Mutating a minibinder against the DNA repair protein RadC

The target is the DNA repair protein RadC from Bacillota.

Target sequence: MQNIDIVKVVMVREESLKTERFAIRSSRDADFVARRYLEGADREHFIVMMLDTKRVVNAIHTASIGSLDATIVHPREVYKAAILANASAIICAHNHPSGDHRPSEEDRQVTKRLVEAGLILGIDMLDHLVIGESDYTSLRSEGYM

Starting minibinder, 63 residues: DPETGVPTVDEMARVKAMARKQVEYERGDPPNFEELVTREYRKMMKILKKLLKRMARARRAAR

A model of the two together, with the target as the first chain:
């Protein structure tokens, strides 16, 4: 004897980043938004910026705090937020507390899986940024995507 | 197509739109935009075809 739950799936606003409507035209724009969201972070955060069809960032979700291994940053966790937000595209970013903006091998492997998942789901995986103290690296620009 | 693992017309159109958006993000509107889109589309389609074939094989094996 077993119950089958009838559920609803909703997105709940936790807080808001105060800004004007901001369209992403390049990795520089993406860095600006990501850096502002990550301001004051004292440890590694992996975030997902969810874009609409006009490249406006409508939602940002922190998918992981701490170490960026494949078990923690999984495509299902990234794309769950994107699907619920009805995102046309995503841009991912994470910071290194050291201030170094060089991507690790793990960063490249996670990115490959995210690109593949996006192709299946029909959600554009535009870029992955590694945010350093004063500069950033775009994995797309470096040819890792 | 779940039976063959071959991309549908709708999937091909979707990937073309994704490729256009990707080139726009990387390069804006360069003089060779359509050439770059074609190049990106082919790259994405190669990946997608491989993934769809893998998924089709997995479904048949699970029967």
């Amino acid at each position: 004897m077993q119950n089958i739950d009838i559920v609803k799936v909703v997105m709940v606003r936790e807080e808001s980043l105060k800004t004007e409507r901001f369209a992403i035209r390049s990795s520089r724009d993406a860095d600006f938004v990501a850096r502002r969201y990550l301001e004051g972070a004292d440890r590694e955060h992996f975030i997902v910026m969810m874009l609409d069809t006009k490249r406006v960032v409508n939602a940002i979700h922190t998918a992981s705090i701490g170490s960026l291994d494949a078990t923690i940053v999984h495509p299902r966790e990234v794309y769950k937020a994107a699907i619920l937000a009805n995102a046309s595209a995503i841009i991912c970013a994470h910071n290194h507390p050291s201030g170094d903006h060089r991507p690790s091998e793990e960063d490249r492997q996670v990115t490959k899986r995210l690109v593949e998942a996006g192709l299946i789901l029909g959600i554009d995986m535009l870029d992955h940024l590694v945010i350093g103290e004063s500069d950033y690296t775009s994995l797309r620009s470096e040819g890792y995507m | 197509d779940p039976e063959t693992g071959v991309p549908t017309v709708d999937e091909m159109a979707r990937v073309k739109a994704m490729a256009r958006k990707q080139v726009e993000y990387e390069r804006g509107d360069p003089p060779n935009f359509e050439e770059l889109v074609t190049r990106e589309y082919r790259k994405m389609m190669k990946i997608l075809k491989k993934l769809l074939k893998r998924m089709a094989r997995a479904r048949r094996a699970a029967r």

All structures and binding changes here are computed predictions, not lab measurements.

Step 1 is Y25->R, in the binder's first helix. Against the starting design, which serves as the baseline, predicted binding is far weaker. The tyrosine lies against target S26, S27, I91, L126 and D127, and hydrogen bonds to D127 and the backbone of S27. The arginine variant cannot be placed reliably, so there are no new contacts to compare. A flexible, charged chain is probably a poor substitute for a flat ring tipped with a hydroxyl.

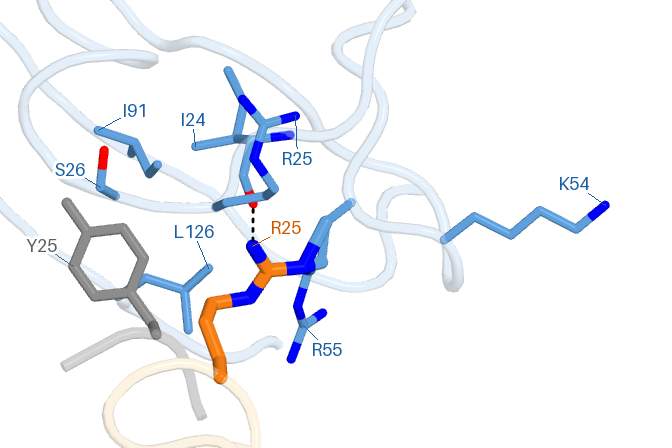
Y25->R, with the old side chain in gray, the new one in orange and target residues, including S26, I91 and L126, in blue. Only one of the repeated predictions is pictured each time, with dashes for its possible hydrogen bonds; a bond that most other predictions lack is treated as absent in the text.

Step 2 combines L48->F and L51->A in the second helix. The modelled interaction gains strength over the baseline. Binder L48 only grazes target L119 and I120, whereas phenylalanine rests against both, and A51 keeps the leucine's contacts with target E116 and I120. Binder R14 also adds a hydrogen bond to the target's I120 backbone, and binder I47 reaches E116. The larger ring and smaller neighbour may fit this hydrophobic patch better, though neither can be credited alone. Both join the baseline.

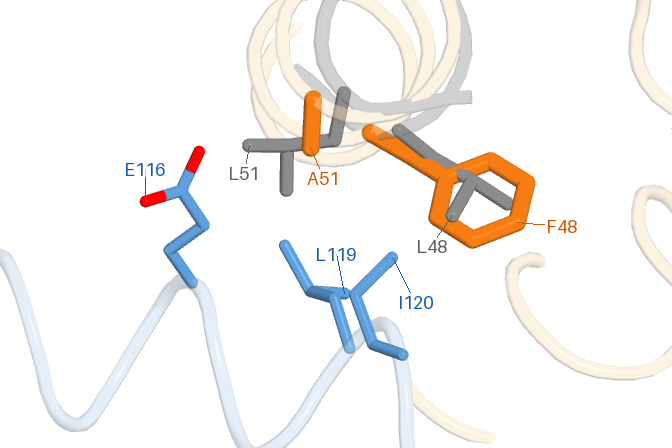
L48->F and L51->A beside target E116, L119 and I120.

Step 3 is K21->Y, and predicted binding goes down sharply. The baseline lysine, on the first helix, sits against target D124, while the tyrosine variant has no dependable bound arrangement. Replacing a positive charge with a bulky neutral ring is plausibly a poor trade beside an aspartate. Lysine stays.

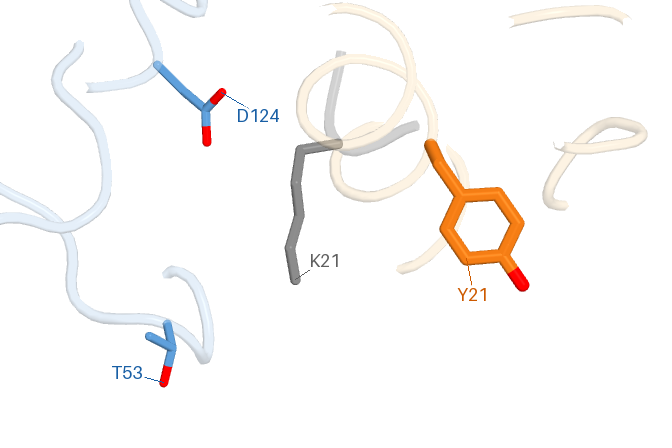
K21->Y, overlaid on the baseline's pose, near target T53 and D124.

Step 4 pairs E26->K with I47->V, and the prediction flags a large affinity loss. Binder E26 forms a salt bridge with target R140; lysine still touches that arginine but brings a like charge. Valine keeps the isoleucine's contacts with target E116 and L119, with one carbon fewer to bury. Elsewhere, binder R14 loses its bond to target I120, binder M18 leaves target G122, and binder Q22 switches its hydrogen bond from the backbone of target L126 to that of M125. Either mutation could be responsible, and neither is kept.

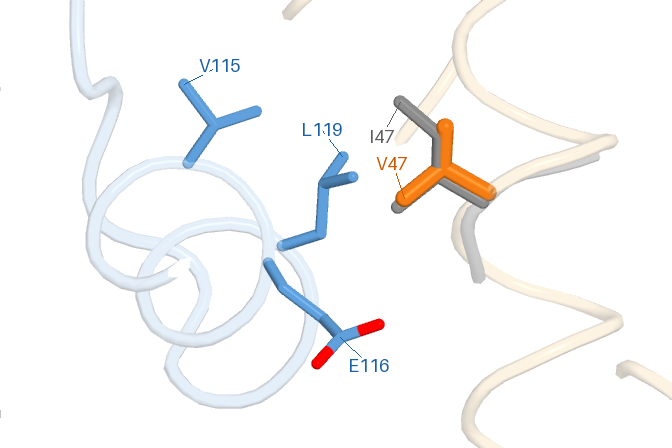
I47->V with target V115, E116 and L119.

Step 5 brings in M18->Q and I47->R. According to the prediction, they make the binder much worse at holding the target. Glutamine gains a hydrogen bond to target D124 but gives up the methionine's packing against L119 and G122. Arginine still touches target L119, but loses E116 and puts its positive charge near target R140. The bond from binder R14 to target I120 also disappears. Lost hydrophobic cover and charge repulsion could both contribute, and the pair is dropped.

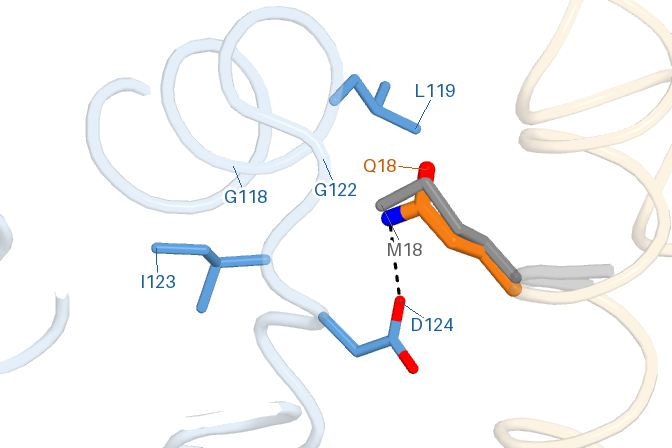
M18->Q with target L119, G122 and D124 among the residues drawn.

Step 6 is Q22->T, on the first helix. With it installed, the design is expected to be a superior binder. Glutamine hydrogen bonds to target R140 and the L126 backbone, whereas threonine simply leans on R140. Binder E26 even loses its salt bridge to R140, although binder V15 now meets target L119. The contacts do not readily explain the gain; perhaps the shorter side chain lets the helix settle more comfortably. T22 enters the baseline.

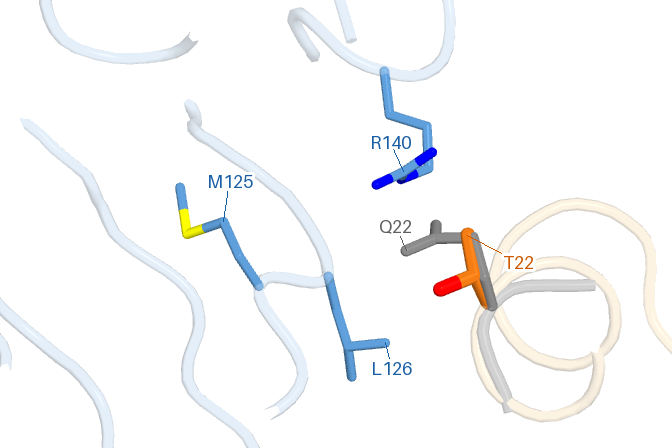
Q22->T next to target M125, L126 and R140.

Step 7 sets K43->M plus F48->Y against the baseline, and computed binding is weaker. Methionine removes a positive charge near target R140, but also the lysine's hydrogen bond to the backbone of target M145. Tyrosine covers target L119 and I120 as phenylalanine does, while adding a hydroxyl to a greasy patch. Binder R14 loses its bond to target I120, and binder V15 parts from L119. The two mutations' effects cannot be separated, and both are discarded.

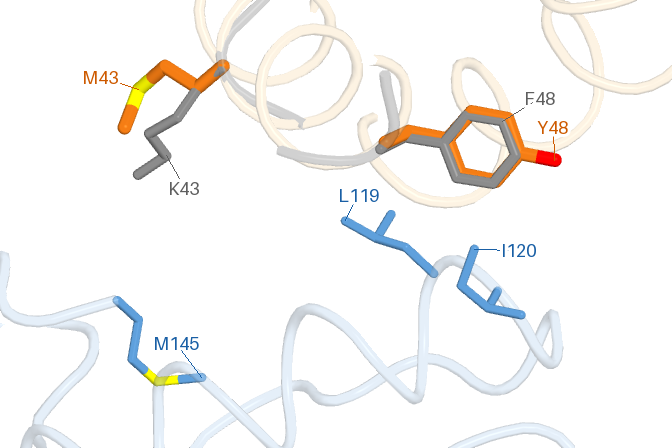
K43->M and F48->Y with target L119, I120 and M145.

Step 8 is Y25->W. The variant's predicted interaction loses a great deal of strength against the baseline. Tryptophan covers much the same target surface, including S26, S27, I91 and L126, and extends to target R25. However, it makes neither of the tyrosine's hydrogen bonds to S27 and D127, and binder V15 loses touch with target L119. Aromatic packing alone seems insufficient here, so Y25 remains.

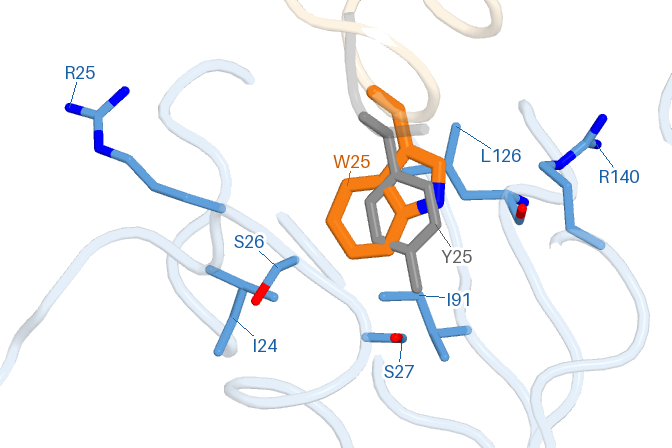
Y25->W among target I24, R25, S26, S27, I91, L126 and R140.

Step 9 is I47->H, and modelled binding drops steeply. Isoleucine sits against E116 and L119 on a target helix, while histidine only brushes L119. Binder M18 also loses contact with target G122. This single mutation suggests that the site needs an aliphatic shape which a flat, more polar ring cannot supply. The baseline keeps I47.

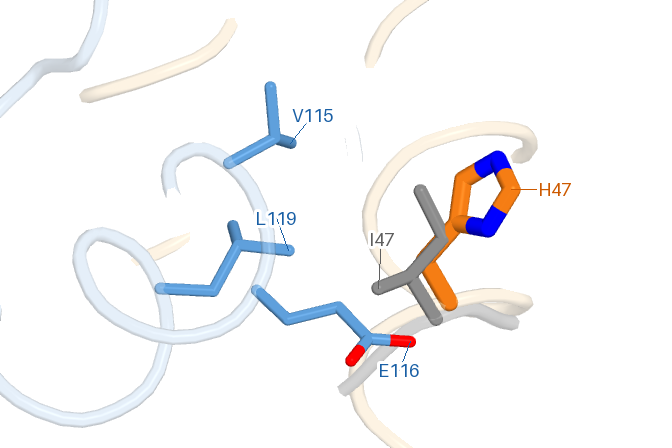
I47->H facing target V115, E116 and L119.

Step 10 is K21->R, which the prediction flags as an affinity gain. In the present baseline, the lysine makes only glancing contact with target T53, D124 and L126. Arginine forms a salt bridge with D124, and its backbone hydrogen bonds to target R55. Its longer reach and broad guanidinium group probably engage the carboxylate more easily while preserving the positive charge. R21 is carried forward.

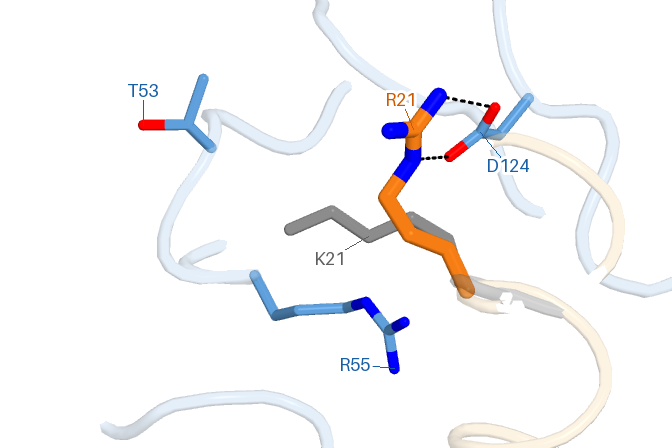
K21->R near target T53, R55 and D124.

Step 11 is Y25->H, predicted to leave the binder far worse at holding the target. Histidine retains a hydrogen bond to target D127 and contact with S26 and L126, but loses I91 and both the packing and the backbone bond at S27. Binder R21 picks up packing against target D124. The smaller ring apparently cannot span the site as tyrosine does, and the baseline is unchanged.

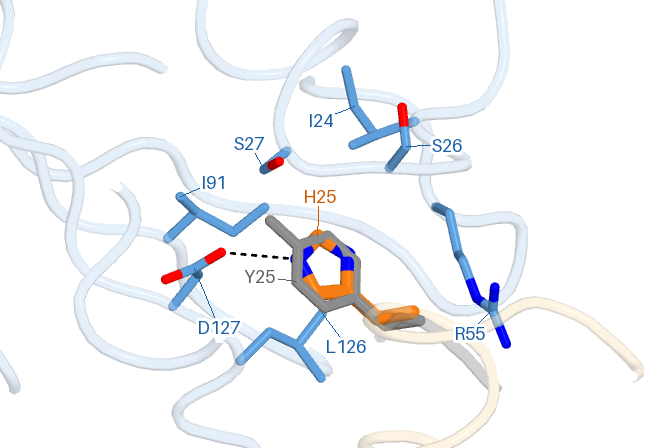
Y25->H with target residues including S26, S27, I91, L126 and D127.

Step 12 is K50->P, in the second helix. With proline in place, the design is expected to be a roughly equivalent binder. Neither residue makes a consistent target contact, which may explain the indifference, although binder R21 gains packing against target D124. Proline generally strains a helix, so this says little about folding stability. The mutation is not adopted.

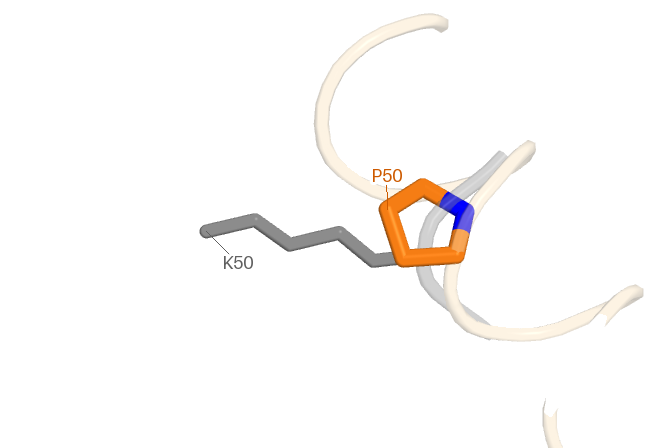
K50->P, with no target residue close enough to draw.

Step 13 combines F48->V and R54->Y. Compared with the baseline, predicted binding is far weaker. Valine scarcely reaches target L119, where phenylalanine covers both L119 and I120. Binder R54 has a salt bridge to target E116, while tyrosine finds no lasting partner. Binder R14 also loses its I120 bond and G122 packing on the target, and binder A51 leaves E116. Hydrophobic cover and charge pairing vanish together, so their shares are unknown. Neither mutation stays.

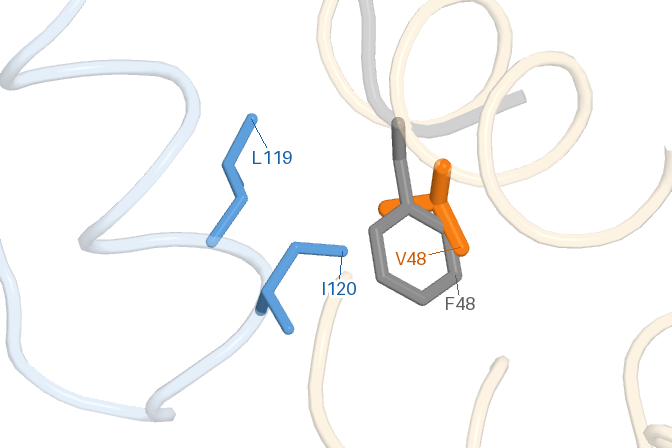
F48->V beside target L119 and I120.

Step 14 is A51->V. The modelled interaction keeps about the strength of the baseline. Valine touches target E116 and I120 just as alanine does, and binder K50 comes near the like-charged target K112. There appears to be room for a slightly larger side chain but no net benefit, so alanine is retained.

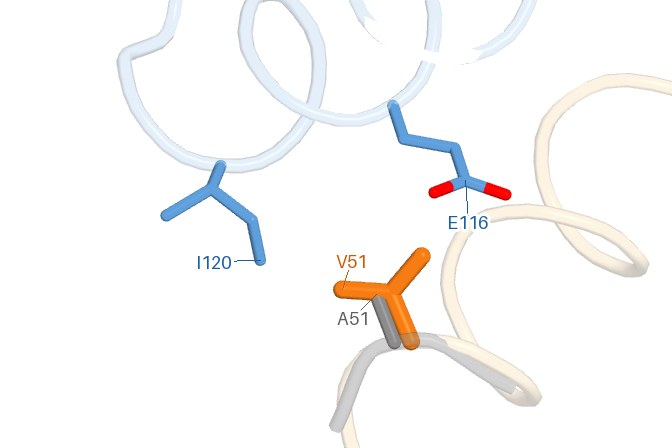
A51->V against target E116 and I120.

Step 15 is Y25->K, and computed binding goes down heavily. The tyrosine's ring packing and its hydrogen bonds to target S27 and D127 give way to a complex too uncertain to interpret. As with arginine, offering a positive charge to the region around D127 does not seem to replace those interactions. Y25 stays.

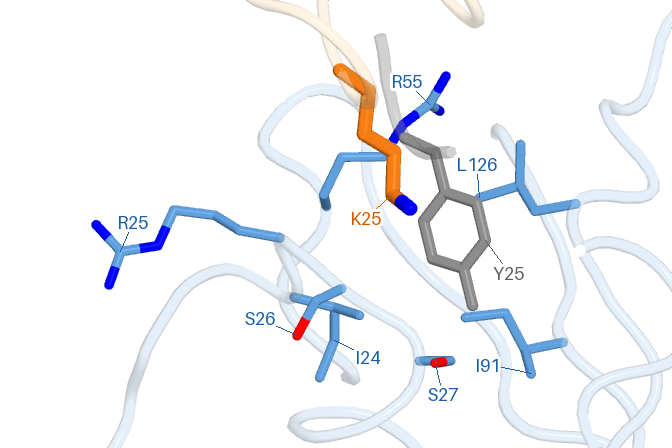
Y25->K with target residues including S26, S27, R55, I91 and L126.

Step 16 pairs R21->K with R54->I, and is flagged for a large predicted affinity loss. Two salt bridges go: lysine only skims target D124 and L126, and isoleucine has no stable contact to replace the pairing with target E116. Binder A51 also leaves E116, and binder R14 loses its bond to target I120. Step 10 suggests that the return to lysine accounts for some of the cost, but R54->I is not tested alone. Both arginines remain.

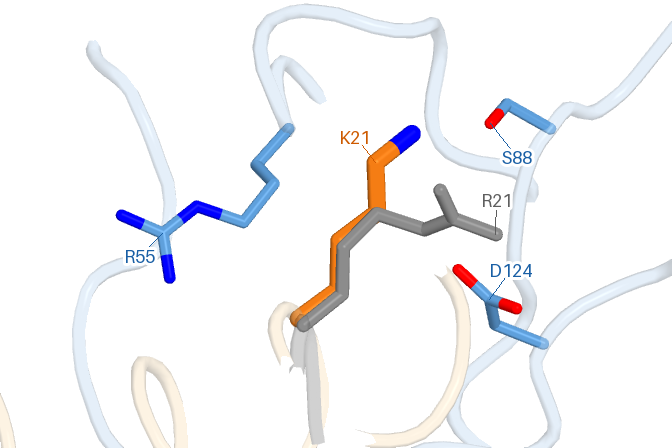
R21->K near target R55, S88 and D124.

Step 17 introduces T22->Q and L52->V. By the prediction, the binder becomes worse at holding the target. Glutamine restores the hydrogen bonds to target L126 and R140, binder E26 regains its salt bridge to R140, and binder R21 adds packing on target D124. Binder position 52 hardly meets target I120 with either residue. The added contacts do not explain the loss, but it agrees with the preference for threonine in step 6, although L52->V may contribute. The baseline stands.

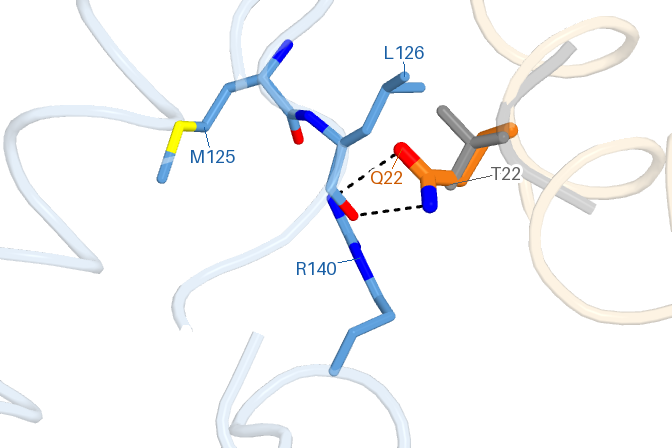
T22->Q beside target M125, L126 and R140.

Step 18 is M44->I, on the second helix. With it installed, the design is predicted to be a far inferior binder. Both residues contact target L119, but the surroundings change: binder R14 loses its bond to target I120, binder M18 leaves target G122, and binder I47 leaves target E116. A beta-branched side chain may disturb a fit that flexible methionine accommodates. M44 is kept.

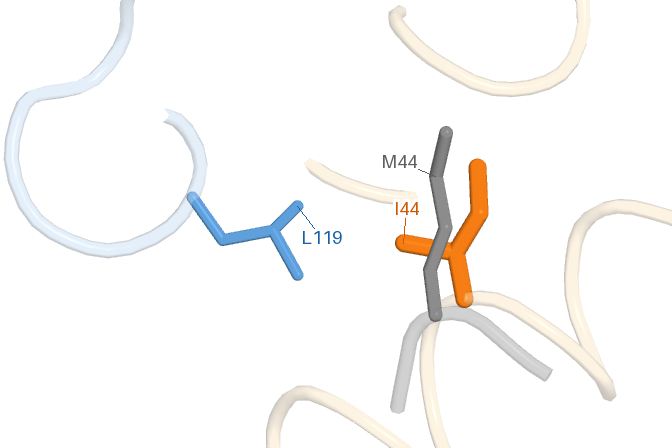
M44->I next to target L119.

The best design overall carries K21->R, Q22->T, L48->F and L51->A. Its predicted binding is far better than the starting design's, and its interface is modelled with confidence.

Final sequence: DPETGVPTVDEMARVKAMARRTVEYERGDPPNFEELVTREYRKMMKIFKKALKRMARARRAAR

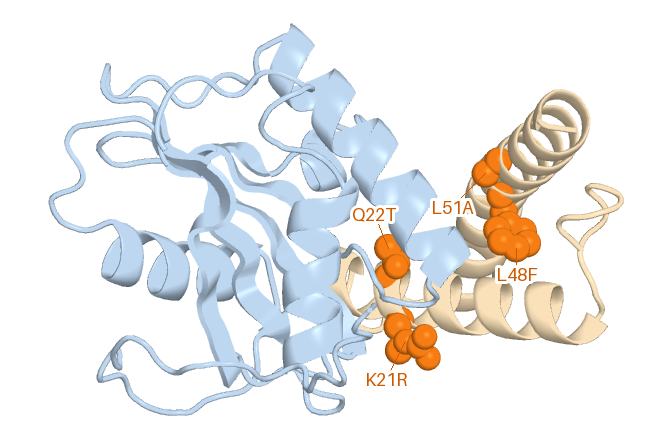
The whole final complex, with the target in pale blue, the binder in pale orange and the side chains that differ from the start as orange spheres.

Against this target, the predictions favor a tyrosine at binder position 25, packing against target S26, S27, I91 and L126 while hydrogen bonding to both D127 and the S27 backbone. Tryptophan, histidine, lysine and arginine all fare far worse. They also favor hydrophobic cover around target L119 and I120, supplied by binder V15, M18, M44, I47 and F48, with alanine or valine at 51. Shape seems to matter as well as greasiness, since even isoleucine at 44 is costly.

Around that core, the favored design pairs binder R21 with target D124, binder R54 with target E116, and binder E40 with target R140. Binder R14 hydrogen bonds to the target backbone at L119 and I120, and binder K43 does so at M145, though among these polar positions only 21 is tested alone. At binder position 22, threonine is preferred to glutamine despite giving up hydrogen bonds. The predictions argue against tyrosine at binder position 21 and histidine at 47. More tentatively, because the evidence comes from paired mutations, they also discourage shrinking F48, making M18 polar, removing R54, or adding positive charge near target R140.